Q: The target is an archaeal YbaK/aminoacyl-tRNA synthetase-associated domain-containing protein: MGLEEVIESLGGEMINVGKPVKTVAQAVKATGVSPRQIIKSLVLISEKGPILAIVDGESKVSLEKIKQHFGEVRLATPEEVKEITGFEVGGVPPVGINIKTIVDPKVLENEFVIGGGGRIDKLCKLSPKKIVEYQKAEIIEIRE

The starting design is a 63-residue minibinder: MEKVIELFENSKYKKTEKELAKMSEEERQALIDYLKKEGLSFQAPYLISFIKNFTERLKKANQ

Predicted structure:
């Protein structure tokens, strides 16, 4: 099942922006939402395997907090992101990647969020509750 | 700085390394510091890590 079909099956929507979206500000401009409704999906390598870490667009991820739960951890290289997820950096979606997923509780304060849509020029709109359910995500405070 | 960011964002990783090699260690650290201040970029954390890994490889090659 392709990414768009997964997103739609969760009651979400793929948004075709038609140009690269590289920053939270650009995603806000394209969608009109609050910056806190933008989410970032980061691929990490831990001693226990790869991790998909999801935080809101106003926050930075804390590798120290993640280390407390998963041991030594680093960001994946661009090559590792492609190999693990099938997506390029900048396009990584919050669903459809079968790896350990963790979500910061601030993300869940939103009724809906805007995340990567699988390509640098696409976004997705999803309920964060649906992200947690689909990814079987663990909710952990991971923001700085 | 902007040339490195543009190359990385366009997945031109070997060219990104060539541009990083032209920079001093101080210039690479300044770019890292800039990227931390601009923490709204989706790719900034990956580029920071990329720069650090390149710098470590360069130091080992010069030993």

How does it sit?

A: Every structure and outcome here is a computed prediction, with nothing measured experimentally. A binder loop runs along the target, L40 and F42 making backbone hydrogen bonds with target V24 and K22. On the binder's fourth helix, Y46 lies against target L42, L75, V81 and V89. Binder F8, Y13 and F50 gather around target P78, and binder E9 forms a salt bridge with target K22.

Q: What do the binder substitutions K36S, F42K and Y46I do in the first trial?

A: Predicted affinity decreases sharply, and no reliable pose emerges. F42 had touched target V21 through V24, I38 and K40. Lysine there would put positive charge near two target lysines, while isoleucine removes Y46's ring and hydroxyl. Either could be costly.

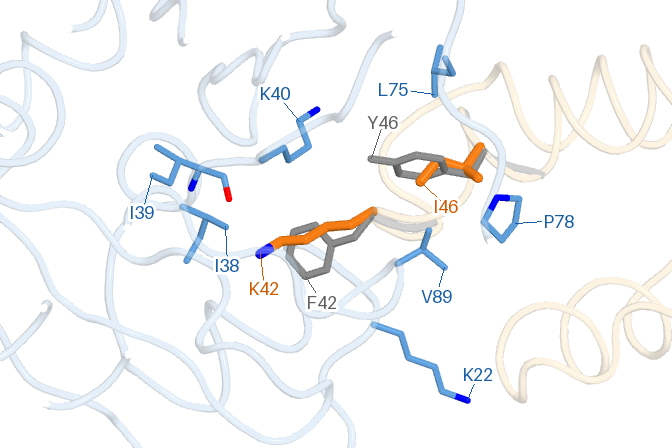
F42K and Y46I are overlaid on the earlier pose near target K22, K40 and L75, with old side chains gray, new ones orange and target residues blue. Dashes in these pictures mark polar contacts in a single prediction; the text goes by what most predictions agree on, which may be fewer bonds.

Q: What about E9A, Y13Q and F42Q?

A: The design is much less likely to bind, by the model, and cannot be placed with confidence. Alanine cannot pair with target K22, and the glutamines replace rings that covered target P78 and the patch around V21, probably sacrificing nonpolar contact.

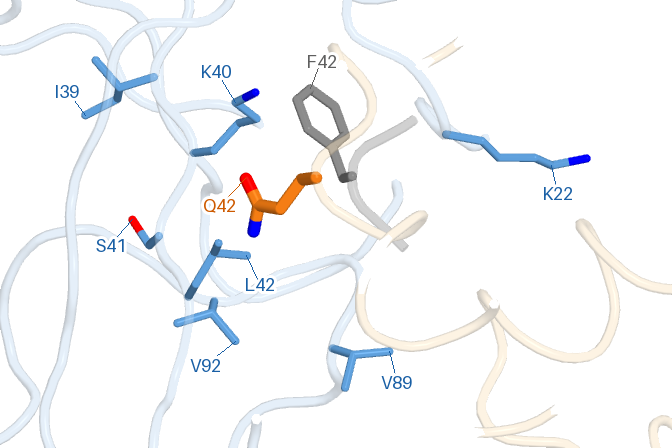
F42Q is shown with target K22, K40 and V89.

Q: And F8R, K36I and S41N?

A: Predicted affinity decreases steeply, with no dependable pose. Arginine brings charge where F8 met nonpolar target P78, a plausible mismatch. K36 bonded to target K60 through its backbone and binder S41 only grazed the target, but neither substitution can be cleared.

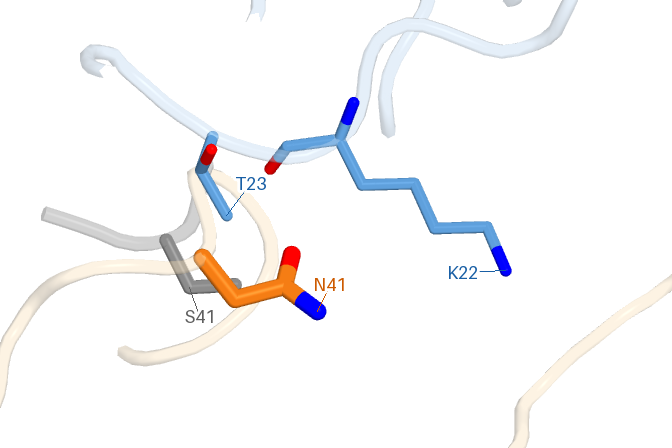
S41N is overlaid on the earlier pose beside target K22 and T23.

Q: How do G39T, S41R and S49Q fare?

A: Predicted affinity increases, making this the current lead. Threonine gives binder position 39 a side chain that rests against target K60, which glycine scarcely reached. R41 and Q49, like the serines before them, only brush the target. The added contact may help, though the trial does not isolate it.

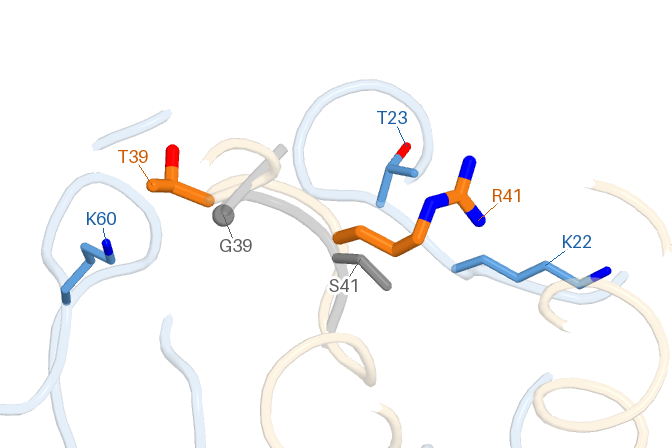
G39T and S41R appear with target K22, T23 and K60.

Q: Next come K36V, T39Y and Y46I.

A: By the model, this variant is far less likely to bind, and its pose is uncertain. A bulky ring replaces the threonine beside target K60. Isoleucine also cannot supply Y46's hydrogen bond to the backbone of target V43, making it a suspect again.

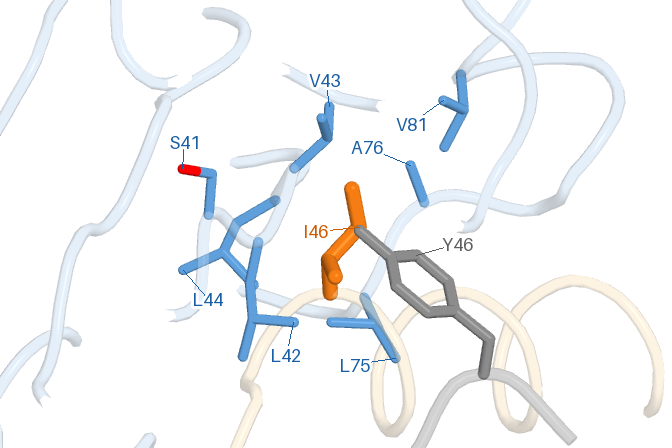
Y46I is overlaid on the earlier pose near target L42, V43 and L75.

Q: What follows from N10D, E38D and F42L?

A: The design is more likely to bind, by the model, and becomes the current lead. Binder L42 keeps the backbone bond to target K22 and the contacts with V21, T23 and K40, while giving up V24 and I38. Neither aspartate touches the target steadily here. A smaller hydrophobic residue may fit better, but the contacts do not explain the gain.

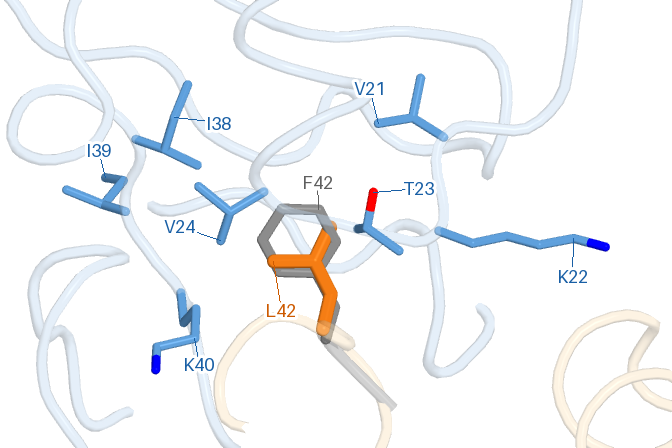
F42L is shown among target V21, K22, T23, V24 and K40.

Q: What does L40G do alone?

A: Predicted affinity increases, and the current lead now includes G40. The side-chain contact with target V24 disappears, but the backbone bond stays. Binder Y46 gains a hydrogen bond to the backbone of target S41, and Q49 reaches target R74, while R41 eases off target T23. Glycine's flexibility may let the following helix settle more closely.

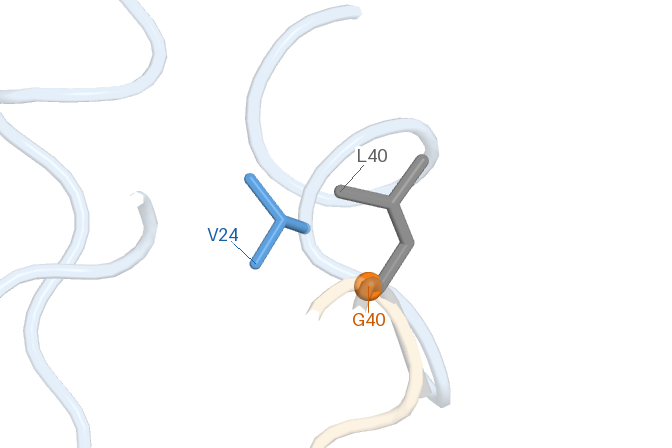
L40G is shown beside target V24.

Q: How about E9M, Y13L and N53V?

A: There is a large decrease in predicted affinity. M9 and L13 still touch target K22 and P78, but V53 loses a faint contact with target T77, and binder L42 leaves target V21. Removing the negative charge near K22 could matter, though these modest shifts hardly explain the size of the drop.

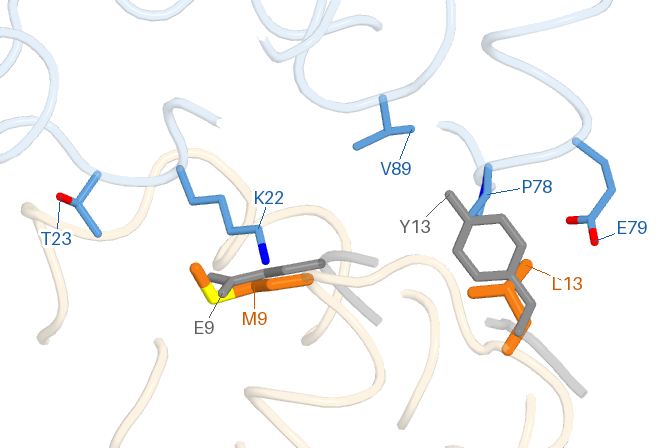
E9M and Y13L appear with target K22 and P78.

Q: And E9W, Q43S and P45I?

A: The model makes binding much less likely. Tryptophan adds target I120, but the short serine gives up Q43's hold on target V89 and G90, and I45 loses proline's contact with target L42. The Y46 bond to target S41 and the Q49 contact with R74 also go, suggesting that the helix sits less well.

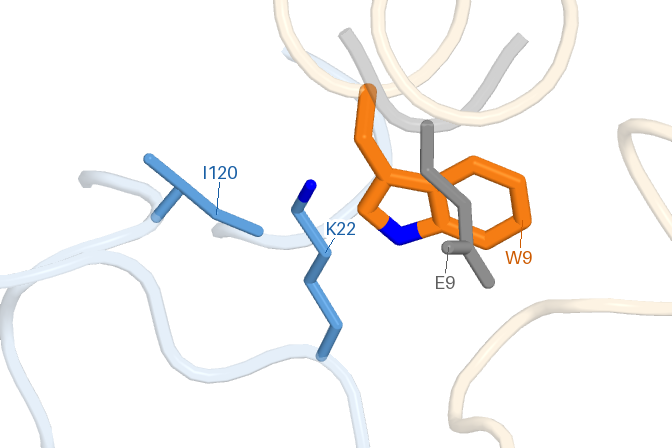
W9, from E9W, is shown with target K22 and I120.

Q: What happens with F8M, R41T and Q49F?

A: Predicted affinity decreases greatly, leaving no trustworthy pose. Methionine removes a ring from target P78, and phenylalanine replaces the flexible, polar glutamine beside target R74 and L75. Crowding is possible, but the cause is unresolved.

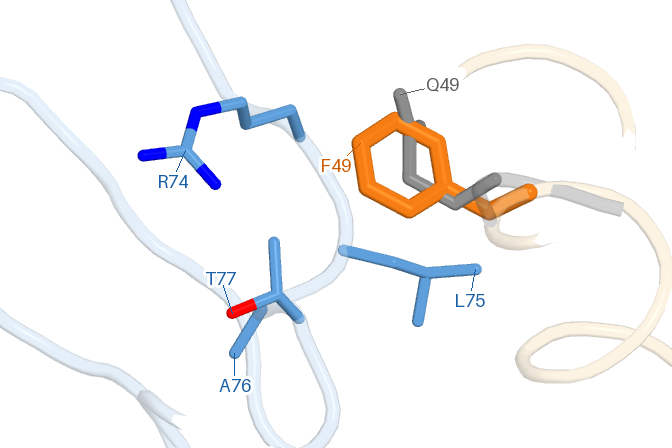
Q49F is shown near target R74, L75 and T77.

Q: What of E9P, L42V and F50Y?

A: This design is far less likely to bind, by the model, and has no convincing placement. Proline may disrupt the binder's first helix, valine has less reach than leucine toward target V21 and K40, and tyrosine adds a hydroxyl near nonpolar target P78.

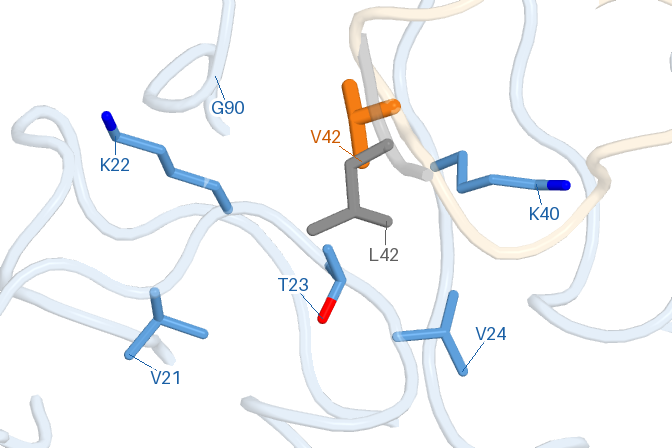
L42V appears with target V21, K22, T23 and K40.

Q: Where do T39S, G40L and Q49V lead?

A: To a steep decrease in predicted affinity. S39 still touches target K60, and leucine regains target V24. However, V49 misses target R74, Y46 loses its bond to target S41, and P45 leaves target L42 and L75. This undoes the contacts gained with L40G, supporting the idea that glycine helps seat the helix.

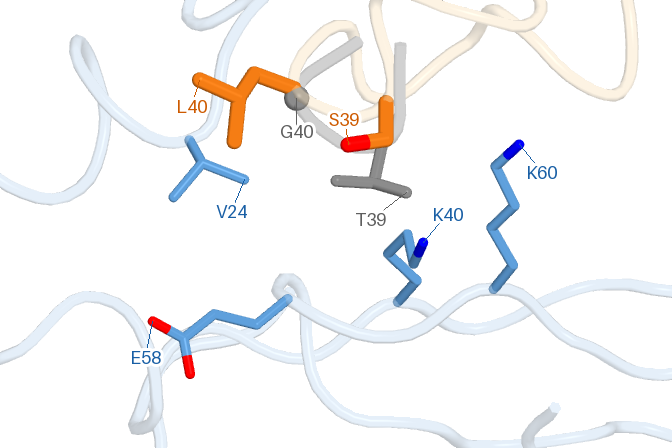
G40L and T39S are shown with target V24 and K60.

Q: How do E9D, R41Y and L42F compare?

A: Predicted affinity decreases by a wide margin. D9 forms a salt bridge with target K22, Y41 leans on T23, and F42 recovers V24 and I38. Yet binder Q49 leaves target R74 and L75, and the Y46 bond to target S41 breaks. Extra bulk in the loop may come at the helix's expense.

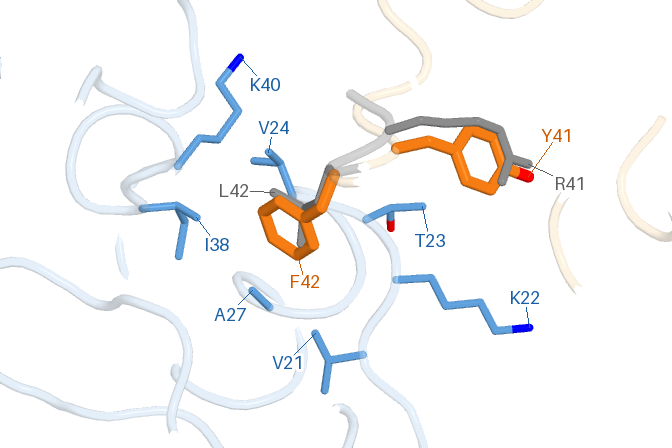
L42F and R41Y appear with target K22, T23, V24 and I38.

Q: What about L42N by itself?

A: The variant is less likely to bind, by the model. Asparagine adds a hydrogen bond to target K22's backbone but loses leucine's contacts with V21 and K40. Binder E9 gains a salt bridge, while P45 loses its contacts and Y46 its bond to target S41. The polar gains apparently cannot replace leucine's hydrophobic fit.

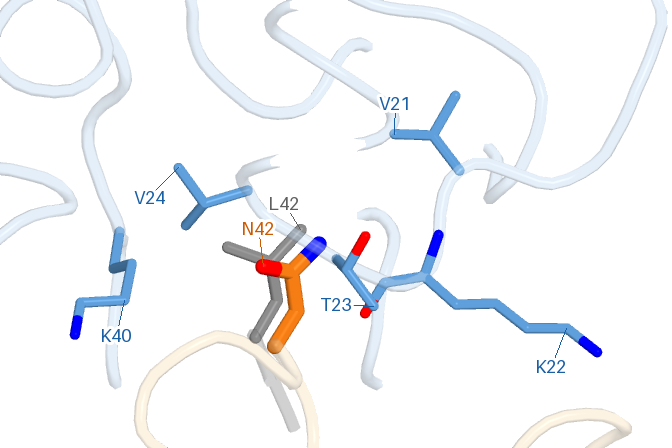
L42N is shown with target V21, K22, T23 and K40.

Q: And R41L, P45F and Y46I?

A: Predicted affinity decreases heavily. L41 remains peripheral, and F45 extends to target V61 and L63. But I46 loses target V81 and both hydrogen bonds, to S41 and V43, while binder Q43 and Q49 leave target V89 and R74. More hydrophobic contact seems a poor trade for these interactions.

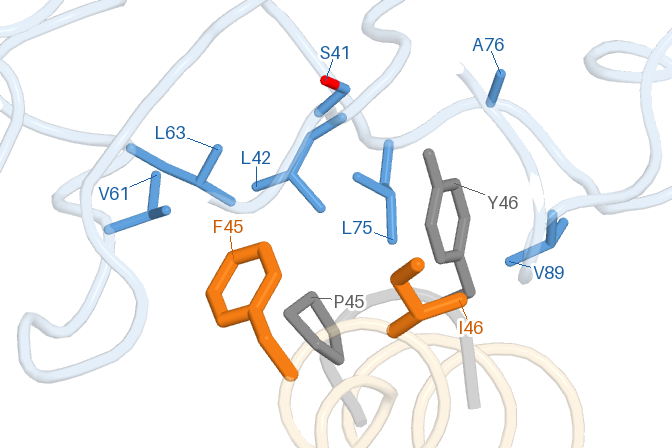
Y46I and P45F appear with target S41, L42, V61, L63 and L75.

Q: What do E9Y, K36D and Y46M bring?

A: A design much less likely to bind, by the model. Y9 still touches target K22, and D36 gains a salt bridge with target K60. Despite other new contacts, M46 loses both of tyrosine's hydrogen bonds along with target L42 and V81. Every variant lacking Y46 fares badly, although each also carries other substitutions.

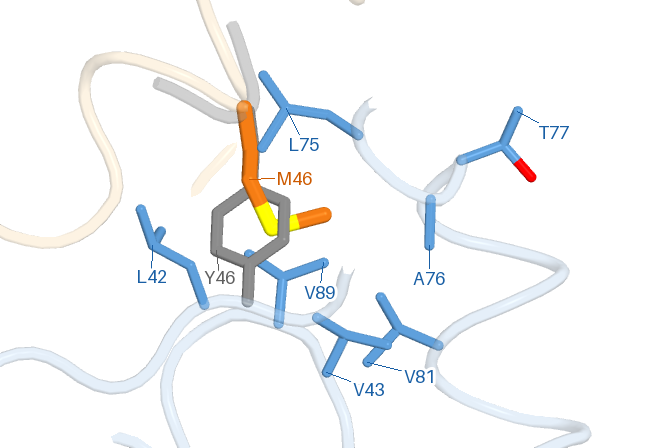
Y46M is shown with target L42, V43, L75, V81 and V89.

Q: Which design is best overall?

A: The one carrying N10D, E38D, G39T, L40G, S41R, F42L and S49Q. Its predicted affinity is far above the start's, and its interface is modelled with confidence, here including a salt bridge from binder D10 to target K22.

Its sequence is: MEKVIELFEDSKYKKTEKELAKMSEEERQALIDYLKKDTGRLQAPYLIQFIKNFTERLKKANQ

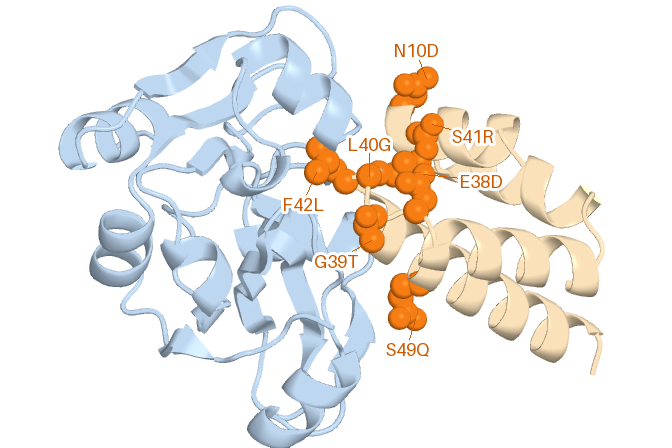
The final complex shows the target in pale blue, the binder in pale orange and the side chains that differ from the start as orange spheres.

Q: What does this target want from a binder?

A: The predictions favor a compact loop that bonds backbone to backbone with target K22 and V24. Glycine beats leucine at binder position 40, and leucine beats asparagine at 42; these are the two isolated comparisons.

The other preferences are inferred from contacts and combined substitutions. Tyrosine at binder position 46 supplies both a ring for the target's hydrophobic patch and a hydroxyl for its backbone. Around it, binder Q43 meets target V89 and G90, P45 meets L42 and L75, and Q49 meets R74 and L75. The favored design also keeps aromatic residues at binder positions 8, 13 and 50 around target P78, acidic ones near target K22, and threonine at 39 against target K60.

The predictions argue against replacing Y46, making binder position 42 polar, or adding bulk, salt bridges or hydrogen bonds at the cost of the fourth helix's fit.